The binding site on this bacterial DUF5615 domain-containing protein posed a problem of mixed chemistry. Exposed aliphatic side chains lay on loops beside a strand rich in arginine and lysine, so a binder had to cover nonpolar surface without leaving charged groups deprived of both water and partners. The starting design was a helical minibinder of 92 residues.

Target sequence: MRFLTDEDVYPSIVKVLRDLGHDVFDIKEEKLTGIPDDQVYDLAKSQNRILVSMDKDFTNILLYPLGDHLGIIVAKLYRMKIDETAQKFLDAFVKLTEDDINNNLVILDKNKTRIRRAIT

Starting binder sequence: NNYYYKKKEARRLFKKIEKQFKKVDKYIKKGKEPPEKDVKKLIRLLYRYFMARMPGDQRKRNTLRNLFYDEDYDEDVVNTLKSMVKVVRKLN

This is the structural model for those sequences.
């Protein structure tokens, strides 16, 4: 799958996605840090990429409507120790199918994963 | 639907929306999960409001329909509904 990782996504999480064989466009590596959230969102859409962020603001379905993007994963893991977040992300991510992720909002939390699905 | 009827309906719904949002938001401020029926009531009120006030804007109604059929109504859902309440406030 093809992802865009927001600047707040830990490098260890970017590595998890790449180790699984995914194509990752990382905002930090591309020297695009500091761009507004609406521009990050538009960039992910224009590149046909699933947006990955640790910012809970991307869970706002009014601002980032279901059916308007290729998928958003919000990892609400920033209250954990950094060395634990990559493993938690991996454990939750490998349980998801492409259908769980594509066009949907996935919310990864310490204790559970939620999927807000687009209605067709 | 005449202009006067739509305006009166929207004002009535606005008052109900404010009251219901305060009830739901109180749970979140206490770190509690709001009752499903209270969240669904707010969703229905917002849906009726946008149907009456902005009938050509399907995106907000589609979002509300999606949320209505979800379970686990926690902070992310309430934050989305808060954003919609802010839109309602600006229109009134």
């Amino acid at each position: 799958m093809r992802f865009l990782t927001d600047e707040d996504v830990y490098p260890s999480i970017v590595k998890v996605l790449r180790d699984l064989g995914h194509d990752v466009f990382d905002i930090k590596e591309e020297k695009l840090t500091g761009i507004p959230d609406d521009q990050v969102y538009d960039l992910a859409k224009s590149q046909n990429r699933i947006l990955v962020s640790m910012d809970k603001d991307f869970t706002n379905i009014l601002l980032y409507p279901l059916g308007d993007h290729l998928g958003i994963i919000v990892a609400k893991l920033y209250r954990m120790k950094i060395d634990e977040t990559a493993q938690k992300f991996l454990d939750a991510f490998v349980k998801l199918t492409e259908d769980d992720i594509n066009n949907n909002l996935v919310i990864l939390d310490k204790n559970k994963t939620r999927i807000r699905r687009a209605i067709t | 639907n005449n202009y006067y009827y739509k305006k009166k309906e929207a004002r009535r719904l606005f008052k109900k929306i404010e009251k219901q949002f305060k009830k739901v938001d109180k749970y979140i401020k206490k770190g509690k999960e709001p009752p499903e029926k209270d969240v669904k009531k707010l969703i229905r009120l917002l849906y009726r409001y946008f149907m009456a006030r902005m009938p050509g804007d399907q995106r907000k109604r589609n979002t509300l329909r999606n949320l209505f059929y979800d379970e686990d109504y926690d902070e992310d859902v309430v934050n989305t509904l808060k954003s919609m309440v802010k839109v309602v406030r600006k229109l009134n």

All structures and outcomes described here were computed from models of the interface rather than measured. Each round altered the best design so far, termed the template, and was judged against it. Residues belong to the binder unless assigned to the target.

## Round 1: Positions 59, 67 and 71

The variant carrying R59→A, L67→I and E71→D was predicted to bind worse. In helix 3, R59 had formed a salt bridge with target D68 and L67 had grazed target I61, while loop residue E71 had no steady partner. The variant could not be placed reliably on the target. Loss of the salt bridge was a plausible cause, although the substitutions were not separated.

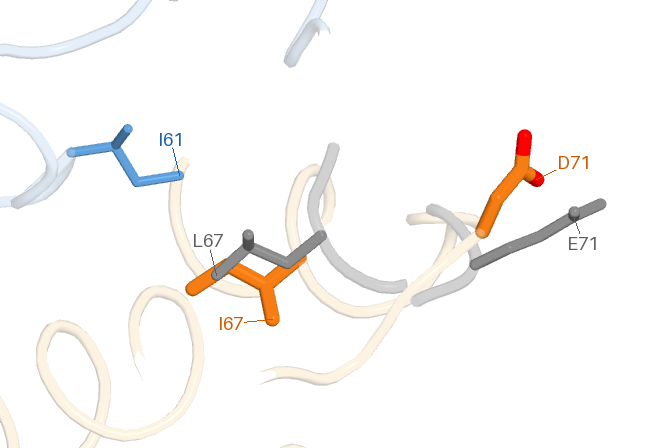
L67→I and E71→D are shown with target I61, with old side chains in gray, new ones in orange and target residues in blue. Each close-up shows one of several predicted models, with close polar atoms joined by dashes; the text follows the consensus of the predictions, so the two can differ.

## Round 2: Positions 59, 75 and 79

Introduced together, R59→L, E75→Q and N79→Q were a predicted setback for binding. In helix 4, E75 had only brushed target K56 and K76, as N79 had target N60. No dependable binding mode emerged. Two charges had been removed, including the partner of target D68, and either loss might have mattered.

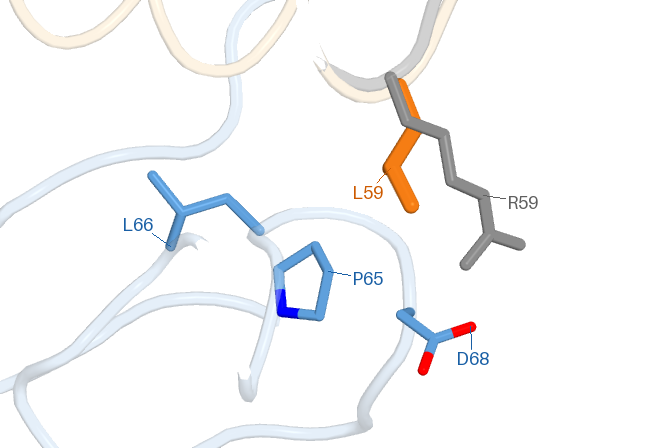
R59→L is shown with target P65, L66 and D68.

## Round 3: Positions 66, 74 and 83

With N66→F, D74→Y and S83→Y, modelled recognition of the target was poorer than in the template. N66 had rested against target L66 and I119, loop residue D74 had paired with target R114 and R116, and S83 had hydrogen-bonded to target N60. The new arrangement was uncertain, but the aromatic rings may have added excess bulk while sacrificing polar bonds.

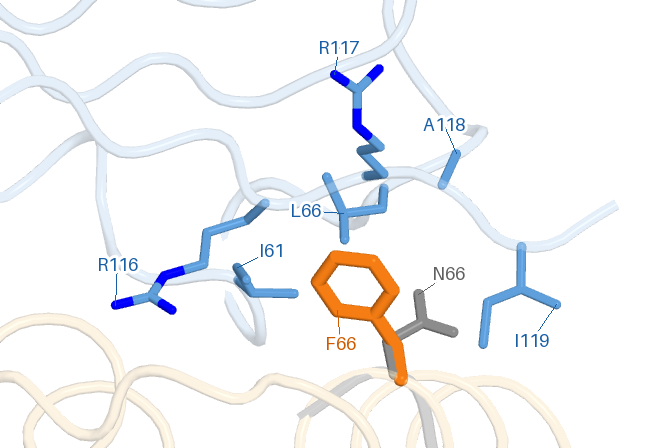
N66→F, laid onto the template's pose, is shown with target residues including L66 and I119.

## Round 4: Position 66

N66→D registered as a computed regression from the template, with no reliable placement. Aspartate nearly matches asparagine in shape, which suggested that negative charge was unwelcome where helix 3 met the nonpolar target residues L66 and I119.

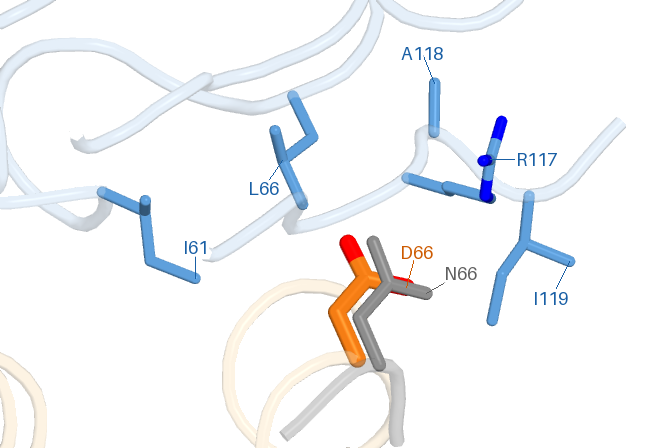
N66→D is shown with target I61, L66, R117, A118 and I119.

## Round 5: Position 84

Set against the template, the M84→R variant was found inferior in predicted binding. M84, in helix 4, had lain against target L62. The variant's contacts could not be established, but a strongly hydrated guanidinium group was probably a poor cover for leucine.

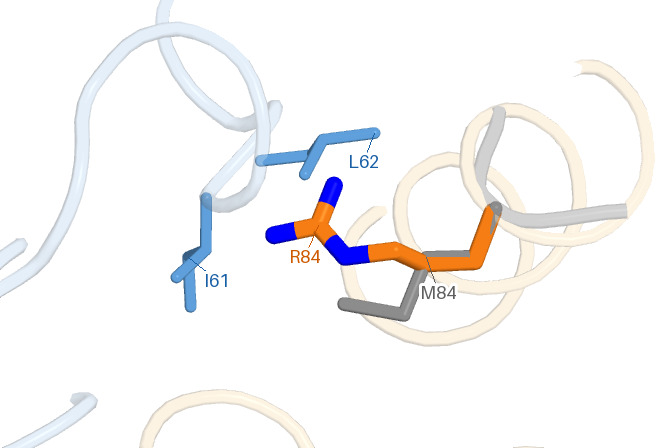
M84→R, laid onto the template's pose, is shown with target I61 and L62.

## Round 6: Position 66

The N66→H variant was predicted to bind about as well as the template. Histidine kept the contact with target I119, though not that with target L66. A largely neutral, polar ring thus seemed tolerable where aspartate was not, but the substitution was not adopted.

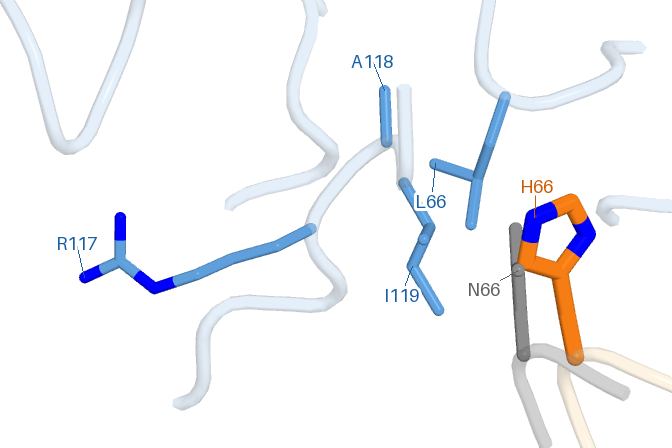
N66→H is shown with target L66, R117, A118 and I119.

## Round 7: Position 72

Introduced into the loop between helices 3 and 4, D72→L was a setback for modelled binding. D72 had leaned on target R114 and made a backbone hydrogen bond to target R116. Leucine yielded no trustworthy complex, perhaps because these basic surroundings favored a carboxylate or because aspartate helped shape the loop.

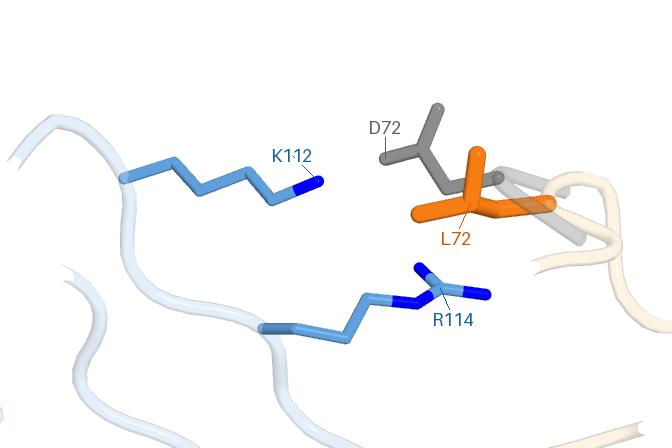
D72→L is shown with target K112 and R114.

## Round 8: Position 76

In the D76→N variant, predicted recognition fell below that of the template. From helix 4, D76 had contacted target I107 and formed a salt bridge with target R116. The similarly sized amide left the binding mode unresolved, implying that the charge itself mattered.

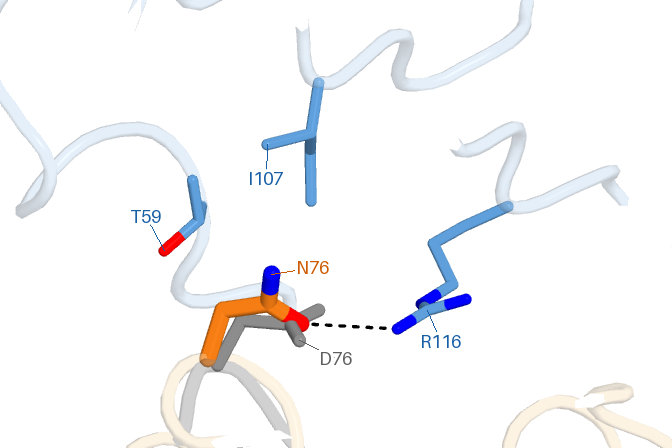
D76→N is shown with target T59, I107 and R116.

## Round 9: Position 75

E75→Q, taken alone, marked a regression in computed binding. The faint contacts of E75 with target K56 and K76 did not explain this, and the variant had no settled placement. Longer-range attraction to those lysines was one possible reason.

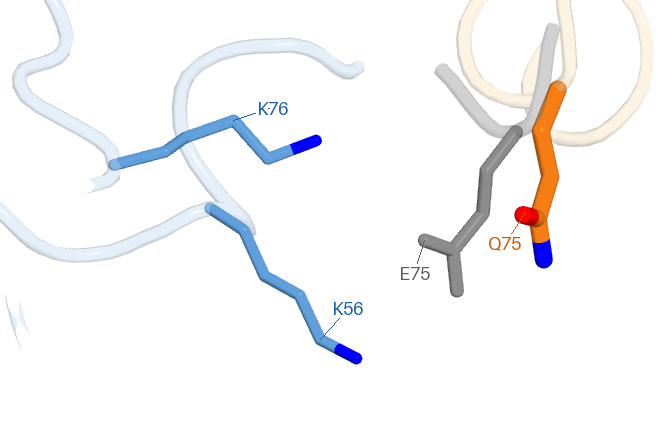
E75→Q is shown with target K56 and K76.

## Round 10: Position 84

Compared with the template, the M84→F variant was superior in predicted binding. Phenylalanine met target L62 as methionine had, while N66 lost its contact with target L66. The broad, rigid ring presumably covered the leucine better than flexible methionine or charged arginine could. This variant became the template.

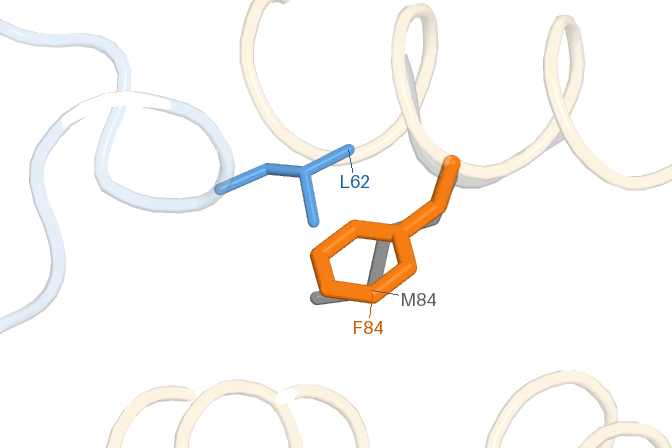
M84→F is shown with target L62.

## Round 11: Positions 59, 83 and 84

The variant combining R59→Y, S83→T and F84→M was expected to bind worse. Y59 still touched target P65, but exchanged the salt bridge to target D68 for packing against target L62 and a hydrogen bond to its backbone. T83 kept the bond to target N60 and, like M84, touched target L62.

Elsewhere, E75 gained a salt bridge with target K56, but K60, D70 and T80 lost their packing against target L62, R116 and I61, respectively. Because the beneficial phenylalanine was also removed, the decline could not be assigned to either new hydroxyl-bearing residue.

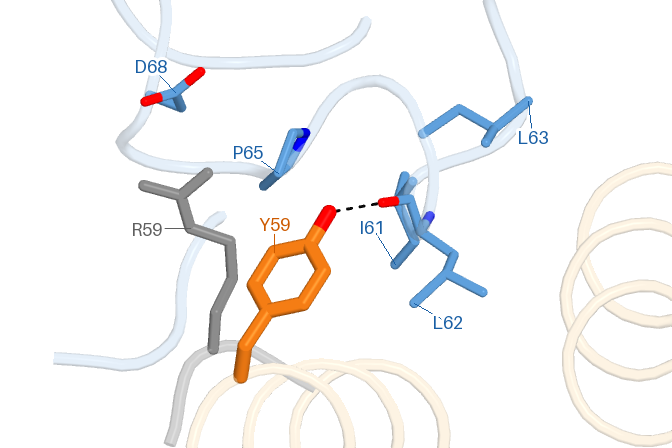
R59→Y is shown with target I61, L62, L63, P65 and D68.

## Round 12: Position 80

Introduced into helix 4, T80→V was a severe setback for predicted binding. T80 had both nestled against target I61 and hydrogen-bonded to its backbone. Valine preserves the branched shape but replaces the hydroxyl with a methyl, so the absence of a credible complex pointed to that hydrogen bond as an anchor.

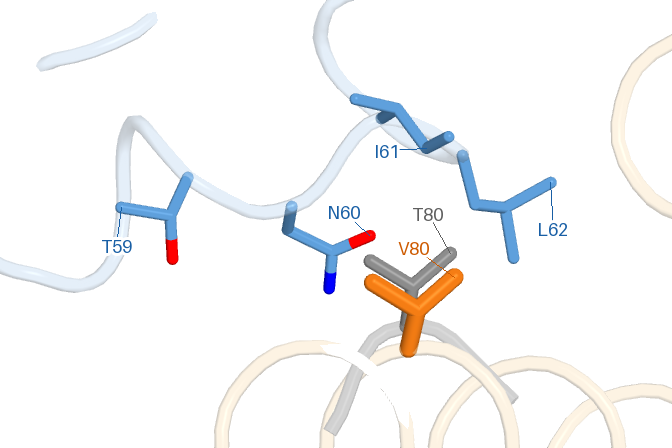
T80→V is shown with target T59, N60, I61 and L62.

## Round 13: Positions 71, 74 and 75

With E71→K, D74→S and E75→D, modelled recognition improved over the template. K71 made a backbone hydrogen bond to target R116, where E71 had lacked a stable contact. D74 had by then been paired with target K112 and R114, whereas S74 lay against target R114 and hydrogen-bonded to target R116. D75 preserved the salt bridge that E75 made with target K76 in this template.

The loop may have seated better despite its reduced negative charge. No single substitution could be credited, and all three were carried forward.

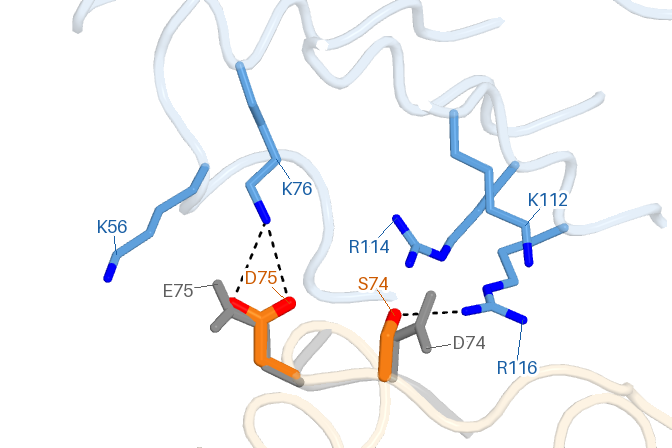
D74→S and E75→D are shown with target K56, K76, K112, R114 and R116.

## Round 14: Position 70

D70→W registered as a computed improvement on the template. D70, in helix 3, had contacted target R116 and formed a salt bridge with it. Tryptophan gave up that charge pairing but spread across target I61, L66, R116, R117 and I119, and hydrogen-bonded to the backbone of target R117. The indole, a large nonpolar surface with its own hydrogen-bond donor, appeared well suited to this mixed patch.

D72 gained packing and a salt bridge with target R116 while losing its bridge to target K112, and T80 reached target L62. N66 and S74 ceased to pack against target I119 and R114, respectively. W70 was retained in the template.

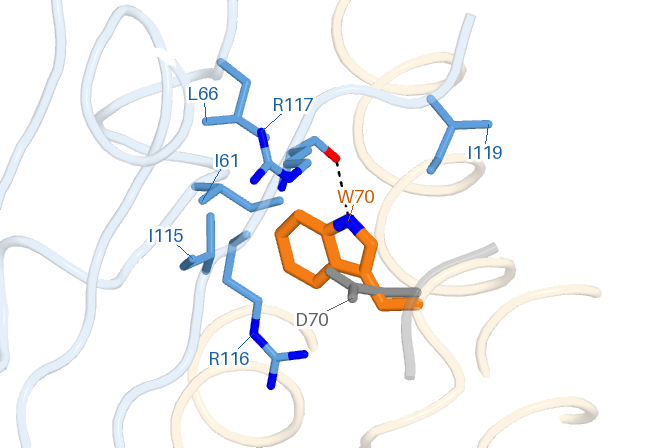
D70→W is shown with target I61, L66, I115, R116, R117 and I119.

## Round 15: Position 77

Set against the template, the V77→W variant was far inferior in predicted binding. V77, in helix 4, had only skimmed target R116, and the variant could not be positioned with confidence. There was probably no room for an indole beside an arginine already so closely engaged.

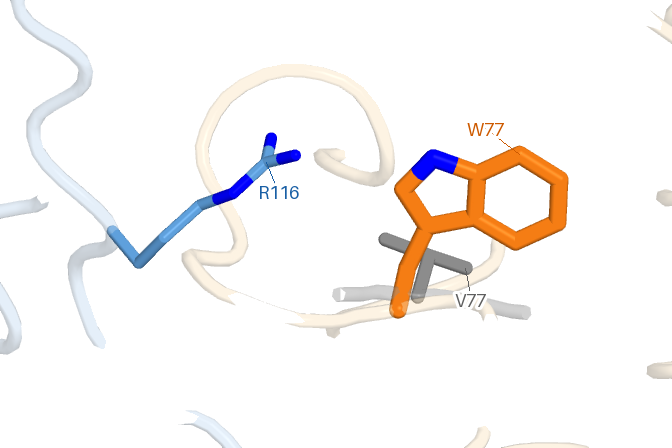
V77→W, laid onto the template's pose, is shown with target R116.

## Round 16: Position 83

The S83→K variant was predicted to bind far worse. The serine's hydrogen bond to target N60 gave way to glancing contacts with target N60, L62 and L63. The binder's loop gained contacts with target K112, R114 and R116, but D72 lost its packing and salt bridge with target R116, and W70 its packing against target R117. The long lysine apparently could not reproduce a short polar link, and disturbed the wider interface.

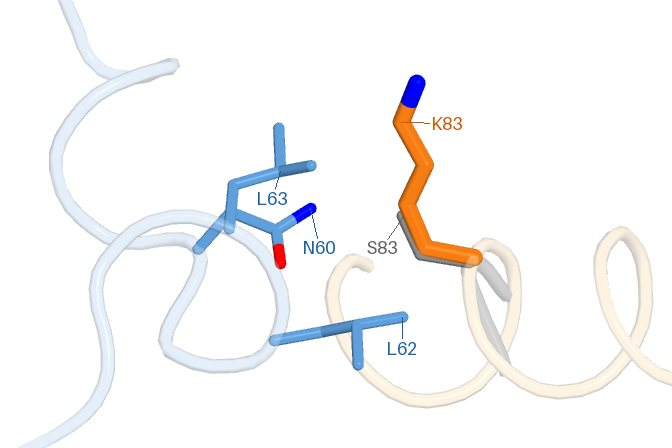
S83→K is shown with target N60, L62 and L63.

## Round 17: Positions 67, 72 and 83

Introduced together, L67→I, D72→F and S83→K were a large setback for modelled binding. In the template, L67 had rested on target I61, D72 had bridged target R114 and R116, and S83 had bonded to target N60. No reliable complex was obtained. S83→K had been very damaging alone, and losing the carboxylate probably added to the harm, while the effect of L67→I remained unknown.

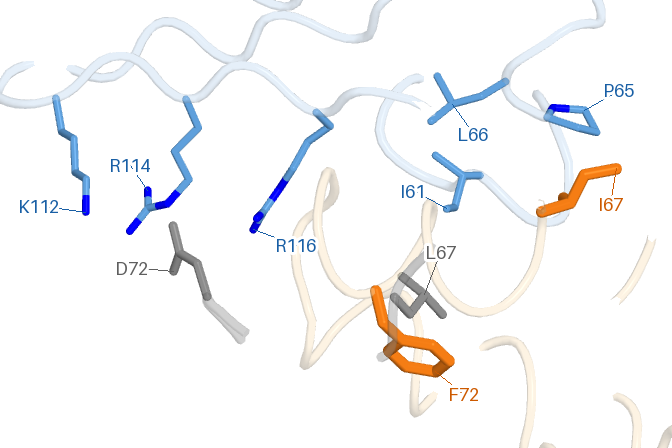
D72→F and L67→I, laid onto the template's pose, are shown with target residues including I61, R114 and R116.

## The resulting design

The best design was that of round 14, which carried D70→W, E71→K, D74→S, E75→D and M84→F. Its interface was modelled with confidence, and its predicted binding was far better than that of the starting design.

Final binder sequence: NNYYYKKKEARRLFKKIEKQFKKVDKYIKKGKEPPEKDVKKLIRLLYRYFMARMPGDQRKRNTLRNLFYWKDYSDDVVNTLKSFVKVVRKLN

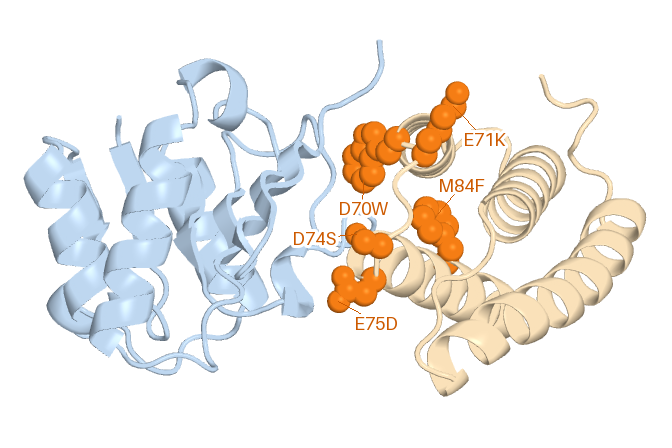
The final complex is shown with the target in pale blue, the binder in pale orange and the side chains that differ from the start as orange spheres.

The predictions favored aromatic cover for the target's nonpolar loops: tryptophan at binder position 70, against target I61, L66 and I119, and phenylalanine at 84, against target L62. They also favored small hydroxyl side chains at 80 and 83, bonded to the backbone of target I61 and to target N60. Carboxylates were preferred at 72 and 76, facing the target's strand arginines, and at 75, facing target K76. Support for R59 opposite target D68, and for K71 and S74 in the loop, came only from combined substitutions.

The changes to avoid, on this computed evidence, were neutralizing those carboxylates, removing the hydroxyl at 80, adding great bulk at 77, placing long cationic side chains at 83 or 84, and putting an acid at 66, where asparagine or histidine served.